The binder covered a surface of a bacterial N-acetyltransferase made up of the N-terminal loop, nearby strand residues, the face of one helix and a second helical patch near the C-terminus. This surface offered exposed backbone, nonpolar side chains and several acidic groups.

Target sequence: MSEHVLKHNQKENKYEFHIDGHIAYITYDNQDGVLHLTHTIVPDALAGKGLAKKLTIAVMNEIELQGLKVQPQCSYIVAFMEKNPEYQHLQG

The binder was a nanobody (VHH) of 116 residues, starting from this sequence: QLQLVESGGGLVQAGGSLRLSCTASGSAWSMGWFRQGPGKEREFVAVIYLELGILYYVDSVKGRFTISRDNAKNTLYLQMNSLKSEDTAVYYCAATLTRNGGPRYWGKGTRVTVSS

Predicted complex (target, then binder):
């Protein structure tokens, strides 16, 4: 059973999975505690593993845990929020 | 419904190690650890999202604390190495049953005291 550590790269405003030498990530801009989620990137080497969804879920749960809010800007995350109404309370 | 039983707390000297255990009465979506130090608010330590296999740690414990699990026993472990006095706290196991934001369940806590 593979496990992935969610890493918070605060210097570059990214949430990352480091897998087999490759990095899947979500970028953000922090505007007064509202994280504007701007890009979702899964390298081709990691494709087909459902990582965009896993990463988005992990990031939403972490944002909620930290008491922050989100503004989806990336098209993947906009669609995700529409499909997963349980996370819509996080929109700030 | 979810019951959480922690064990493994105690007194340990700085630089030492301790392993906490938390056994759940059933399957969970997430399991993790929070702690509350003297005069402080409860703070997040670490979590695993069990179905996804995703782990996350607060920065102050990275490289020193490791979550592991035994899914057959519904048990989560927190291996704590290189302990510091600031790690002194009551450690609480916490879990959620679903990803949709349902209630978080809490254990009663286990005390960890790190002496210098």
């Amino acid at each position: 059973m593979s496990e992935h550590v969610l890493k918070h790269n605060q210097k570059e405003n990214k949430y990352e999975f480091h897998i087999d030498g490759h990095i899947a990530y979500i970028t953000y801009d922090n505007q007064d505690g509202v994280l504007h989620l701007t890009h979702t990137i899964v390298p081709d080497a990691l494709a087909g593993k459902g990582l965009a969804k896993k990463l988005t879920i992990a990031v939403m749960n972490e944002i909620e845990l930290q008491g922050l809010k989100v503004q989806p800007q990336c098209s993947y995350i906009v669609a995700f929020m529409e499909k997963n109404p349980e996370y819509q309370h996080l929109q700030g | 419904q979810l019951q959480l039983v922690e064990s493994g707390g105690g007194l340990v000297q700085a630089g030492g190690s301790l392993r906490l255990s938390c056994t759940a009465s059933g399957s969970a979506w997430s399991m993790g650890w929070f702690r509350q130090g003297p005069g402080k608010e409860r703070e997040f330590v670490a979590v695993i999202y069990l179905e996804l296999g995703i782990l996350y740690y607060v920065d102050s414990v990275k490289g020193r604390f490791t979550i592991s699990r035994d899914n057959a026993k519904n048990t989560l472990y927190l291996q704590m190495n290189s302990l510091k006095s600031e790690d002194t706290a009551v450690y609480y196991c916490a879990a959620t049953l679903t990803r949709n934001g349902g209630p978080r369940y809490w254990g009663k806590g286990t005390r960890v005291t790190v002496s210098s």

All structures and binding outcomes described here were computed, and none was measured. Numbering is sequential along each chain and follows no antibody scheme.

In the starting model, binder residues 53 to 57 ran alongside the target's N-terminal loop, held by backbone hydrogen bonds. Binder Phe34, Phe44, Tyr49 and Leu52 rested on the helix spanning target Lys54 to Leu65, while binder Arg99 and Asn100 reached target Glu86 in the second patch. Each candidate was built from, and compared with, the best design so far, called the working design.

## Candidate 1: p.Arg99Val

Introducing p.Arg99Val loosened the working design's predicted grip on the target. Binder Arg99, in the third hypervariable loop, had formed a salt bridge with target Glu86 and a hydrogen bond with target Asn84. The variant could not be placed reliably, but a short, nonpolar valine side chain can supply neither interaction.

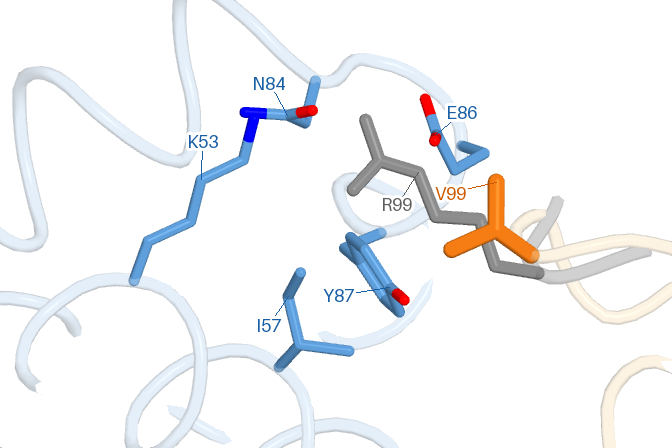
Binder p.Arg99Val laid onto the earlier pose, with the old side chain gray, the new one orange and target residues, including Asn84 and Glu86, blue. Throughout, dashed lines are the polar contacts of just the one model drawn; the discussion ignores those that don't recur across predictions.

## Candidate 2: p.Arg99Asp

The effect of p.Arg99Asp was to reduce predicted target engagement. No dependable pose emerged. Aspartate put a negative charge where arginine had paired with target Glu86, so attraction may have given way to repulsion.

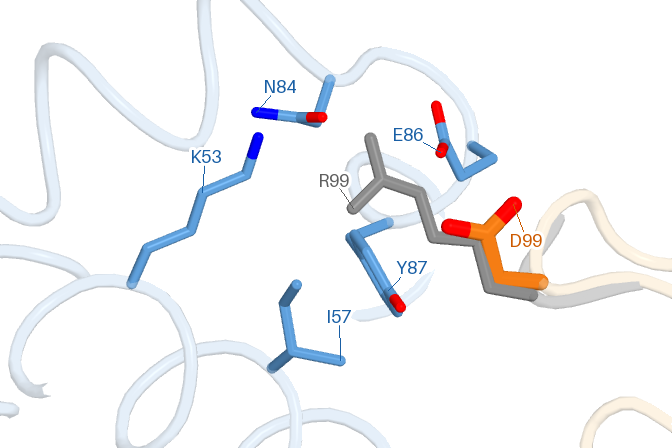
Binder p.Arg99Asp laid onto the earlier pose, near target Asn84, Glu86 and Tyr87.

## Candidate 3: p.Tyr49Phe/p.Tyr56Phe

Variant p.Tyr49Phe/p.Tyr56Phe showed a loss in computed affinity. Binder Tyr49 had lain against target Asn61, and binder Tyr56 against target Leu6, His8 and Glu62. Both rings lost their hydroxyl groups, which may have suited these partly polar surroundings. The new pose was uncertain, and neither substitution could be blamed individually.

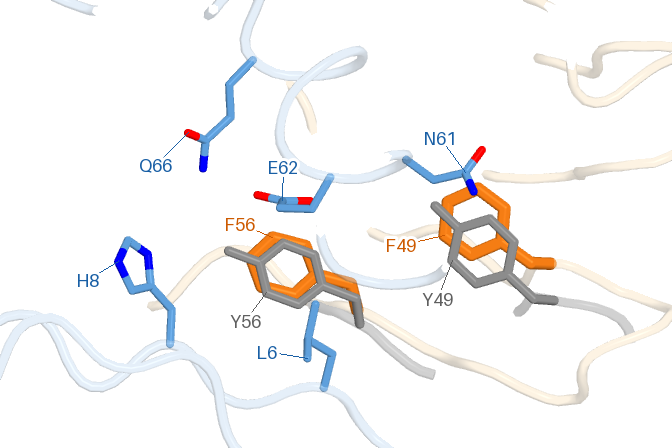
Binder p.Tyr49Phe/p.Tyr56Phe with target Leu6, His8, Asn61 and Glu62.

## Candidate 4: p.Arg99Leu

The binder carrying p.Arg99Leu underperformed the working design in predicted binding. Its contacts could not be established. Leucine reaches farther than valine, yet extra hydrocarbon apparently did not replace arginine's polar bonds to target Asn84 and Glu86.

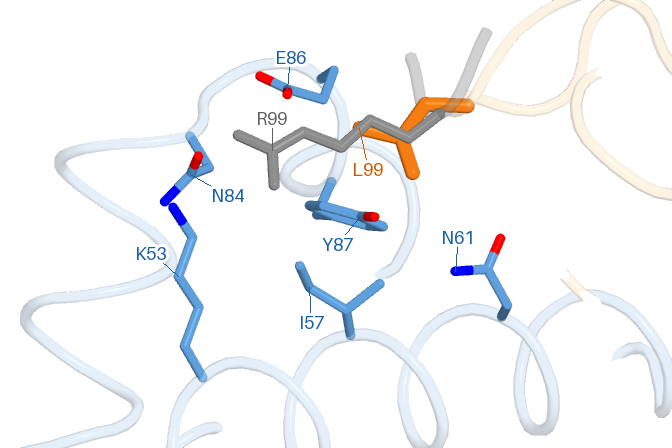
Binder p.Arg99Leu with target Ile57, Asn84, Glu86 and Tyr87.

## Candidate 5: p.Ile54Met

Relative to the working design, p.Ile54Met weakened the modelled association. Binder Ile54 had nestled between target Phe17, on a strand, and target Lys54 and Ala58, on the helix. The longer, more flexible methionine may have fitted this space poorly, although no trustworthy pose was available to confirm it.

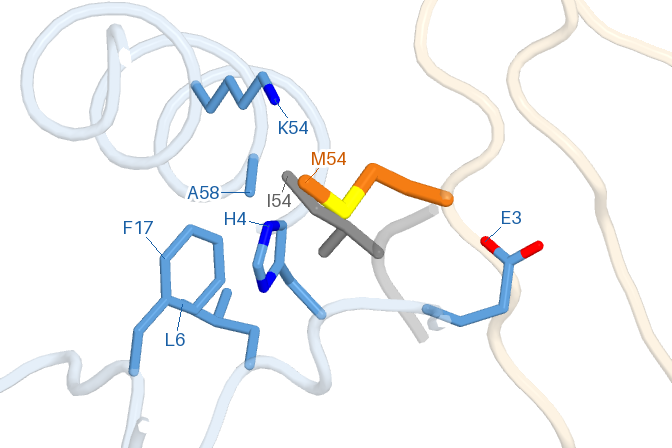
Binder p.Ile54Met with target Leu6, Phe17, Lys54 and Ala58.

## Candidate 6: p.Leu55Asn

The predicted affinity of p.Leu55Asn appeared lower than that of the working design. Binder Leu55 had rested against target Glu3 and Val5 while its backbone hydrogen-bonded to those of target His4 and Leu6. The variant's placement was unresolved. Asparagine retains the same backbone groups, so poorer nonpolar contact with Val5 was a plausible cause.

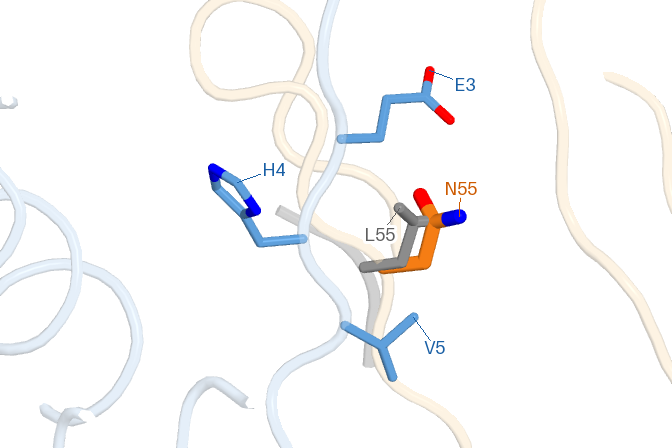
Binder p.Leu55Asn laid onto the earlier pose, beside target Glu3, His4 and Val5.

## Candidate 7: p.Ile54Leu

Placing p.Ile54Leu in the working design loosened its modelled hold on the target. No reliable pose showed whether the contacts with target Phe17, Lys54 and Ala58 survived. Leucine matches isoleucine in size but branches one carbon farther from the backbone, which suggested that shape mattered here as well as hydrophobicity.

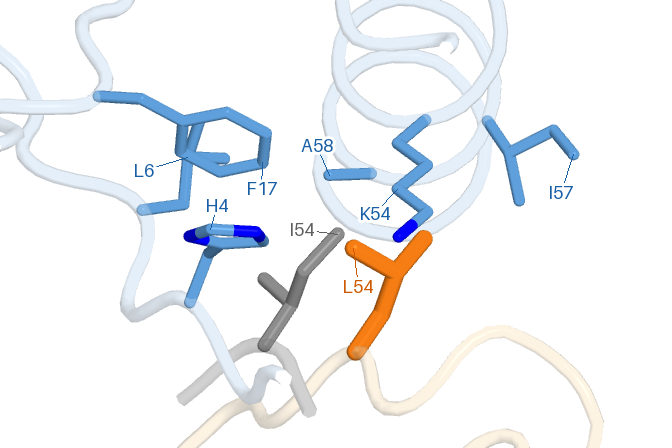
Binder p.Ile54Leu with target Phe17, Lys54, Ile57 and Ala58.

## Candidate 8: p.Gly53Asn

With p.Gly53Asn, predicted engagement was comparable to that of the working design. Asparagine kept glycine's backbone hydrogen bond to target His4, added hydrogen bonds to the backbone of target Met1 and Ser2, and touched both those residues and Glu3. However, binder Arg69 lost its salt bridge to target Glu3, perhaps cancelling the gains. Gly53 was retained.

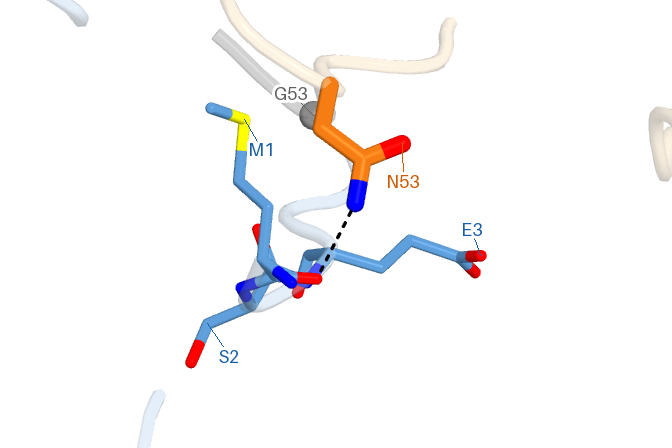
Binder p.Gly53Asn with target Met1, Ser2 and Glu3.

## Candidate 9: p.Leu55His

Variant p.Leu55His brought a loss in predicted affinity. Its position on the target remained uncertain. Histidine, like asparagine, is more polar than leucine, and the two results suggested that the surface around target Val5 preferred an aliphatic partner.

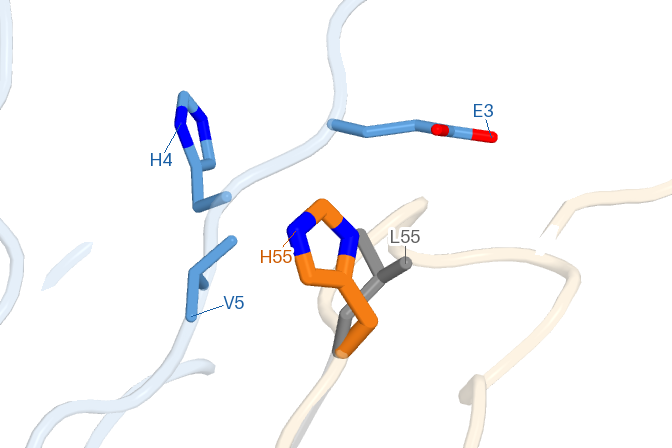
Binder p.Leu55His laid onto the earlier pose, beside target Glu3, His4 and Val5.

## Candidate 10: p.Asn100Ala

The binder carrying p.Asn100Ala far outperformed the working design in predicted binding. Binder Asn100 had touched only target Glu86, whereas alanine lay against both Glu86 and Tyr87. A methyl group may have settled beside the aromatic residue without the cost of stripping water from an amide. Ala100 was carried forward into the new working design.

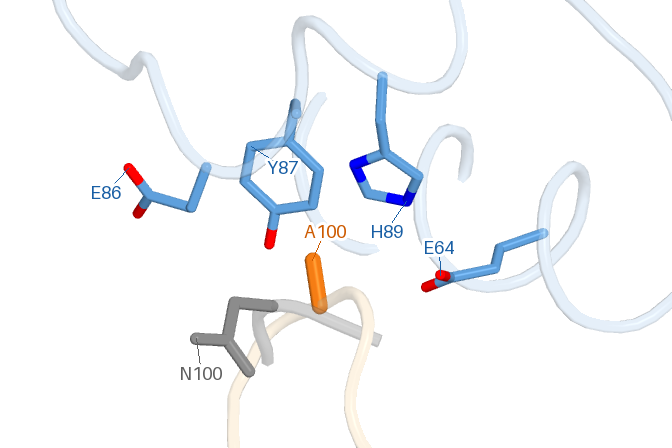
Binder p.Asn100Ala, with the old binder laid onto the new pose, near target Glu86, Tyr87 and His89.

## Candidate 11: p.Leu52Phe/p.Tyr56Glu

Relative to the new working design, p.Leu52Phe/p.Tyr56Glu greatly weakened the computed association. Binder Leu52 had contacted target Ile57, and binder Tyr56 had covered target Leu6, His8 and Glu62. Glutamate removed that ring and may have repelled Glu62, while phenylalanine may have crowded the helix. With both changed together and no credible pose, these explanations could not be separated.

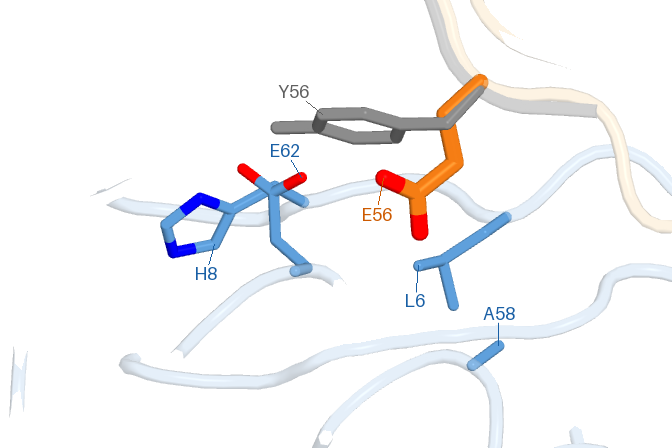
Binder p.Tyr56Glu laid onto the earlier pose, near target Leu6, His8 and Glu62.

## Candidate 12: p.Arg99Leu

Tried again alongside Ala100, p.Arg99Leu appeared to have far lower predicted affinity than the working design. In this background, binder Arg99 had lain against target Ile57, Glu86 and Tyr87 as well as forming its salt bridge. Leucine only touched Glu86. Arginine therefore seemed to contribute both a charge and a long packing surface.

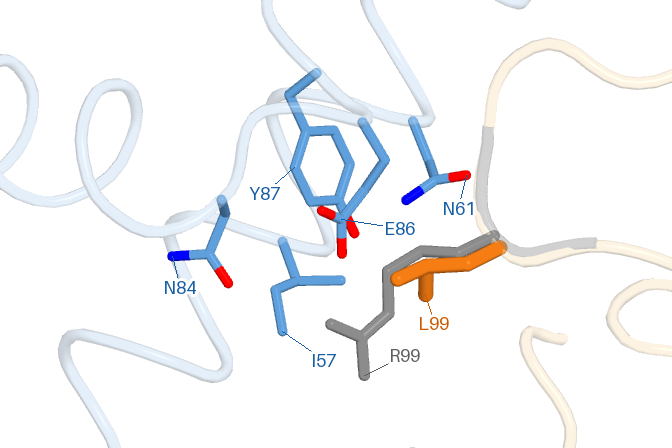
Binder p.Arg99Leu with target Ile57, Asn61, Glu86 and Tyr87.

## Candidate 13: p.Gly53Leu/p.Arg99His

Grafting p.Gly53Leu/p.Arg99His onto the working design sharply loosened its predicted grip. Binder Leu53 kept the backbone bond to target His4 and added contact with target Met1, Ser2 and Glu3. Binder His99 touched and hydrogen-bonded to target Glu86, but lost the salt bridge and the contacts with target Ile57 and Tyr87. Earlier results made arginine's removal the likelier cause, although neither substitution was tested alone.

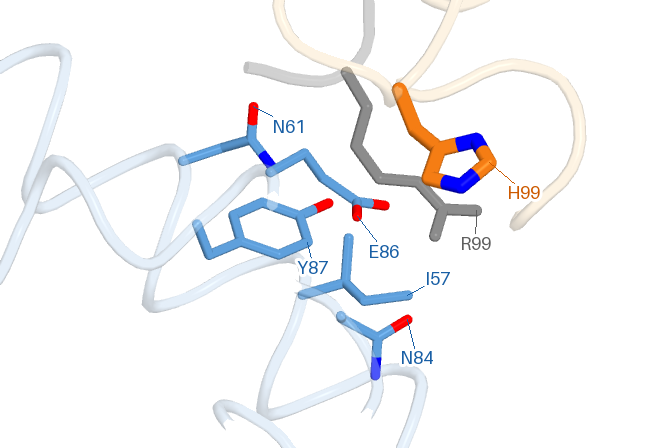
Binder p.Arg99His with target Ile57, Asn84, Glu86 and Tyr87.

## Candidate 14: p.Ile54Val

The effect of p.Ile54Val was to improve predicted engagement. Valine kept isoleucine's contacts with target Phe17, Lys54 and Ala58. Elsewhere, binder Trp29 gained a hydrogen bond to target Asn61 and binder Leu52 reached target Lys54 and Ala58, although binder Leu55 lost contact with target Val5.

Unlike methionine and leucine, valine shares isoleucine's branch at the beta carbon, which suits an extended backbone. Being one carbon smaller, it may also have let its neighbours approach the helix. Val54 joined Ala100 in the working design.

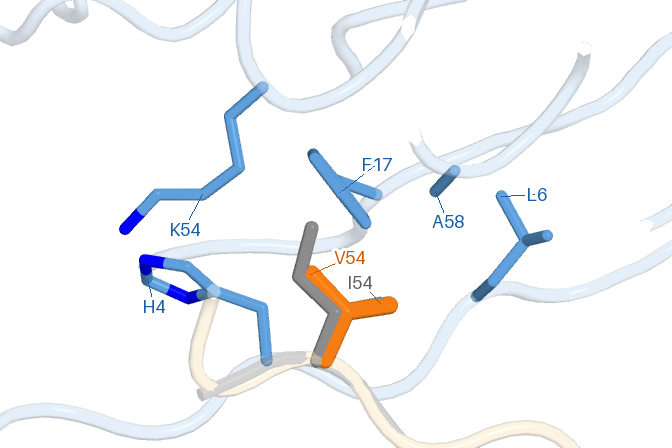
Binder p.Ile54Val with target Leu6, Phe17, Lys54 and Ala58.

## Candidate 15: p.Tyr49Trp/p.Ala100Gly

Variant p.Tyr49Trp/p.Ala100Gly produced a gain in computed affinity. The broader ring of binder Trp49 extended tyrosine's contact from target Asn61 to include Glu62. Binder Gly100 gave up alanine's packing against target Glu86 and Tyr87 but made a backbone hydrogen bond to target His89, perhaps helped by glycine's flexibility.

Binder Trp29, Val54 and Leu55 also gained packing against target Asn61, Leu6 and Val5, respectively, while binder Arg99 lost contact with target Ile57. Neither substitution could be credited alone, and both entered the working design.

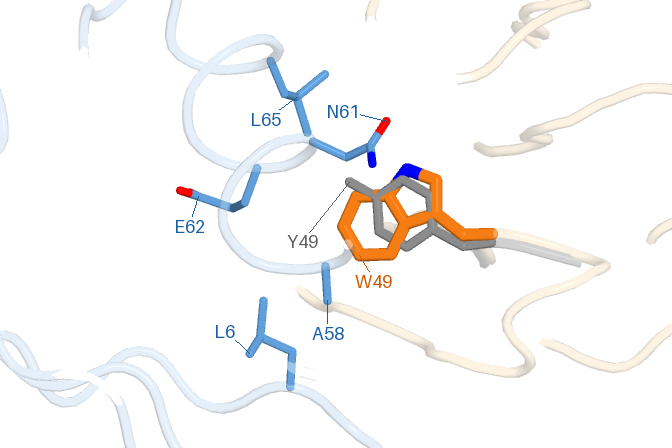
Binder p.Tyr49Trp with target Ala58, Asn61, Glu62 and Leu65.

## Candidate 16: p.Tyr56Phe/p.Gly100Glu

The binder carrying p.Tyr56Phe/p.Gly100Glu roughly matched the working design in predicted binding. Binder Phe56 still covered target Leu6, His8 and Glu62, but lacked the hydrogen bond that tyrosine by then made to Glu62. Binder Glu100 exchanged the bond to target His89 for contact with target Glu86. The ring at position 56 seemed to matter more than its hydroxyl, unless the substitutions offset each other. Neither was kept.

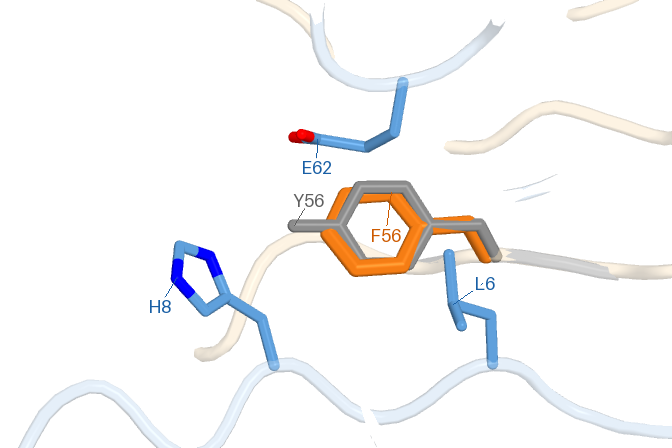
Binder p.Tyr56Phe with target Leu6, His8 and Glu62.

## Candidate 17: p.Leu52Ile/p.Gly100Glu

Relative to the working design, p.Leu52Ile/p.Gly100Glu left the modelled association about the same. Binder Ile52 retained contact with target Ile57 and Ala58 but not Lys54, and binder Val54 lost contact with target Leu6 and Lys54. Binder Glu100 again met target Glu86 instead of His89. The contacts did not explain why these losses and the neighbouring acids were tolerated. The working design stayed unchanged.

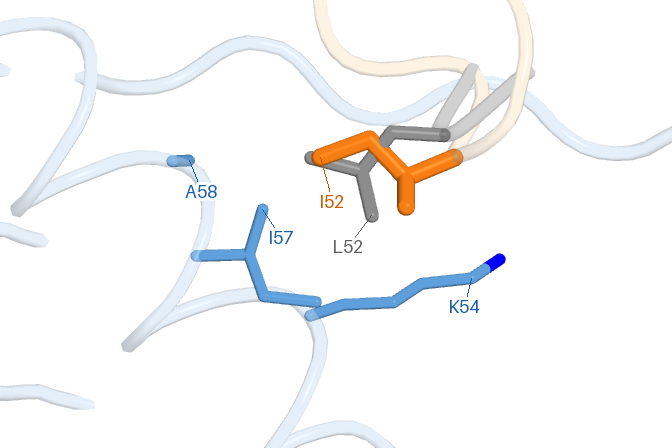
Binder p.Leu52Ile with target Lys54, Ile57 and Ala58.

## Candidate 18: p.Leu52Arg/p.Arg104Lys

The predicted affinity of p.Leu52Arg/p.Arg104Lys appeared far lower than that of the working design. Binder Leu52 had sat against target Lys54, Ile57 and Ala58, whereas binder Arg104 had only grazed target Leu65. The variant had no well-defined pose. A positive charge on a largely nonpolar patch beside a lysine seemed more disruptive than the conservative change at position 104, but this remained an inference.

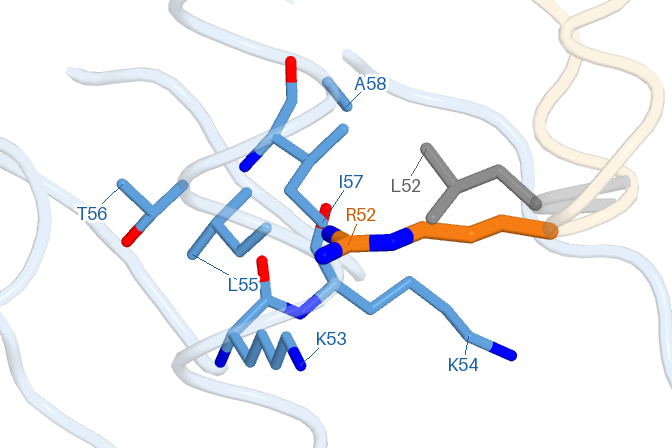
Binder p.Leu52Arg laid onto the earlier pose, near target Lys53, Lys54, Ile57 and Ala58.

## The final design and the target's preferences

Candidate 15 was the best design overall. It differed from the start by p.Tyr49Trp/p.Ile54Val/p.Asn100Gly, had a confidently modelled interface and was predicted to bind far better.

Final sequence: QLQLVESGGGLVQAGGSLRLSCTASGSAWSMGWFRQGPGKEREFVAVIWLELGVLYYVDSVKGRFTISRDNAKNTLYLQMNSLKSEDTAVYYCAATLTRGGGPRYWGKGTRVTVSS

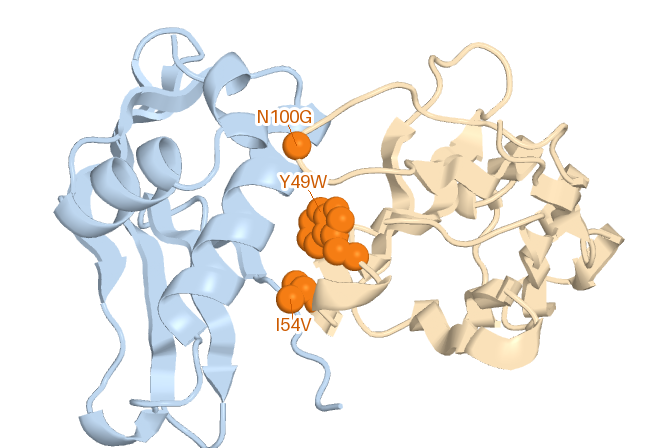
The whole final complex, with the target pale blue, the binder pale orange and the side chains that differ from the start as orange spheres.

The predictions favored a binder that paired its backbone at positions 53 and 55 with target His4 and Leu6, and surrounded that pairing with nonpolar side chains. This meant leucine or possibly isoleucine at binder position 52, a small beta-branched valine at 54, leucine at 55 and an aromatic ring at 56. In the best design, binder Trp29, Phe44 and Trp49 added aromatic cover along the target helix.

At the second patch, the predictions favored binder Arg99, whose length and positive charge suited target Asn84, Glu86 and Tyr87. Binder position 100 was more permissive: alanine did far better than asparagine, glycine did well together with Trp49, and glutamate was tolerated in paired substitutions.

The changes to avoid in the binder were replacing Arg99, putting methionine or leucine at 54, and putting polar residues at 55. Evidence from paired substitutions also argued against a positive charge at 52, a negative charge at 56, and removing the hydroxyls of Tyr49 and Tyr56 together. Extra contacts from position 53 to the target's N-terminal tip brought no predicted advantage.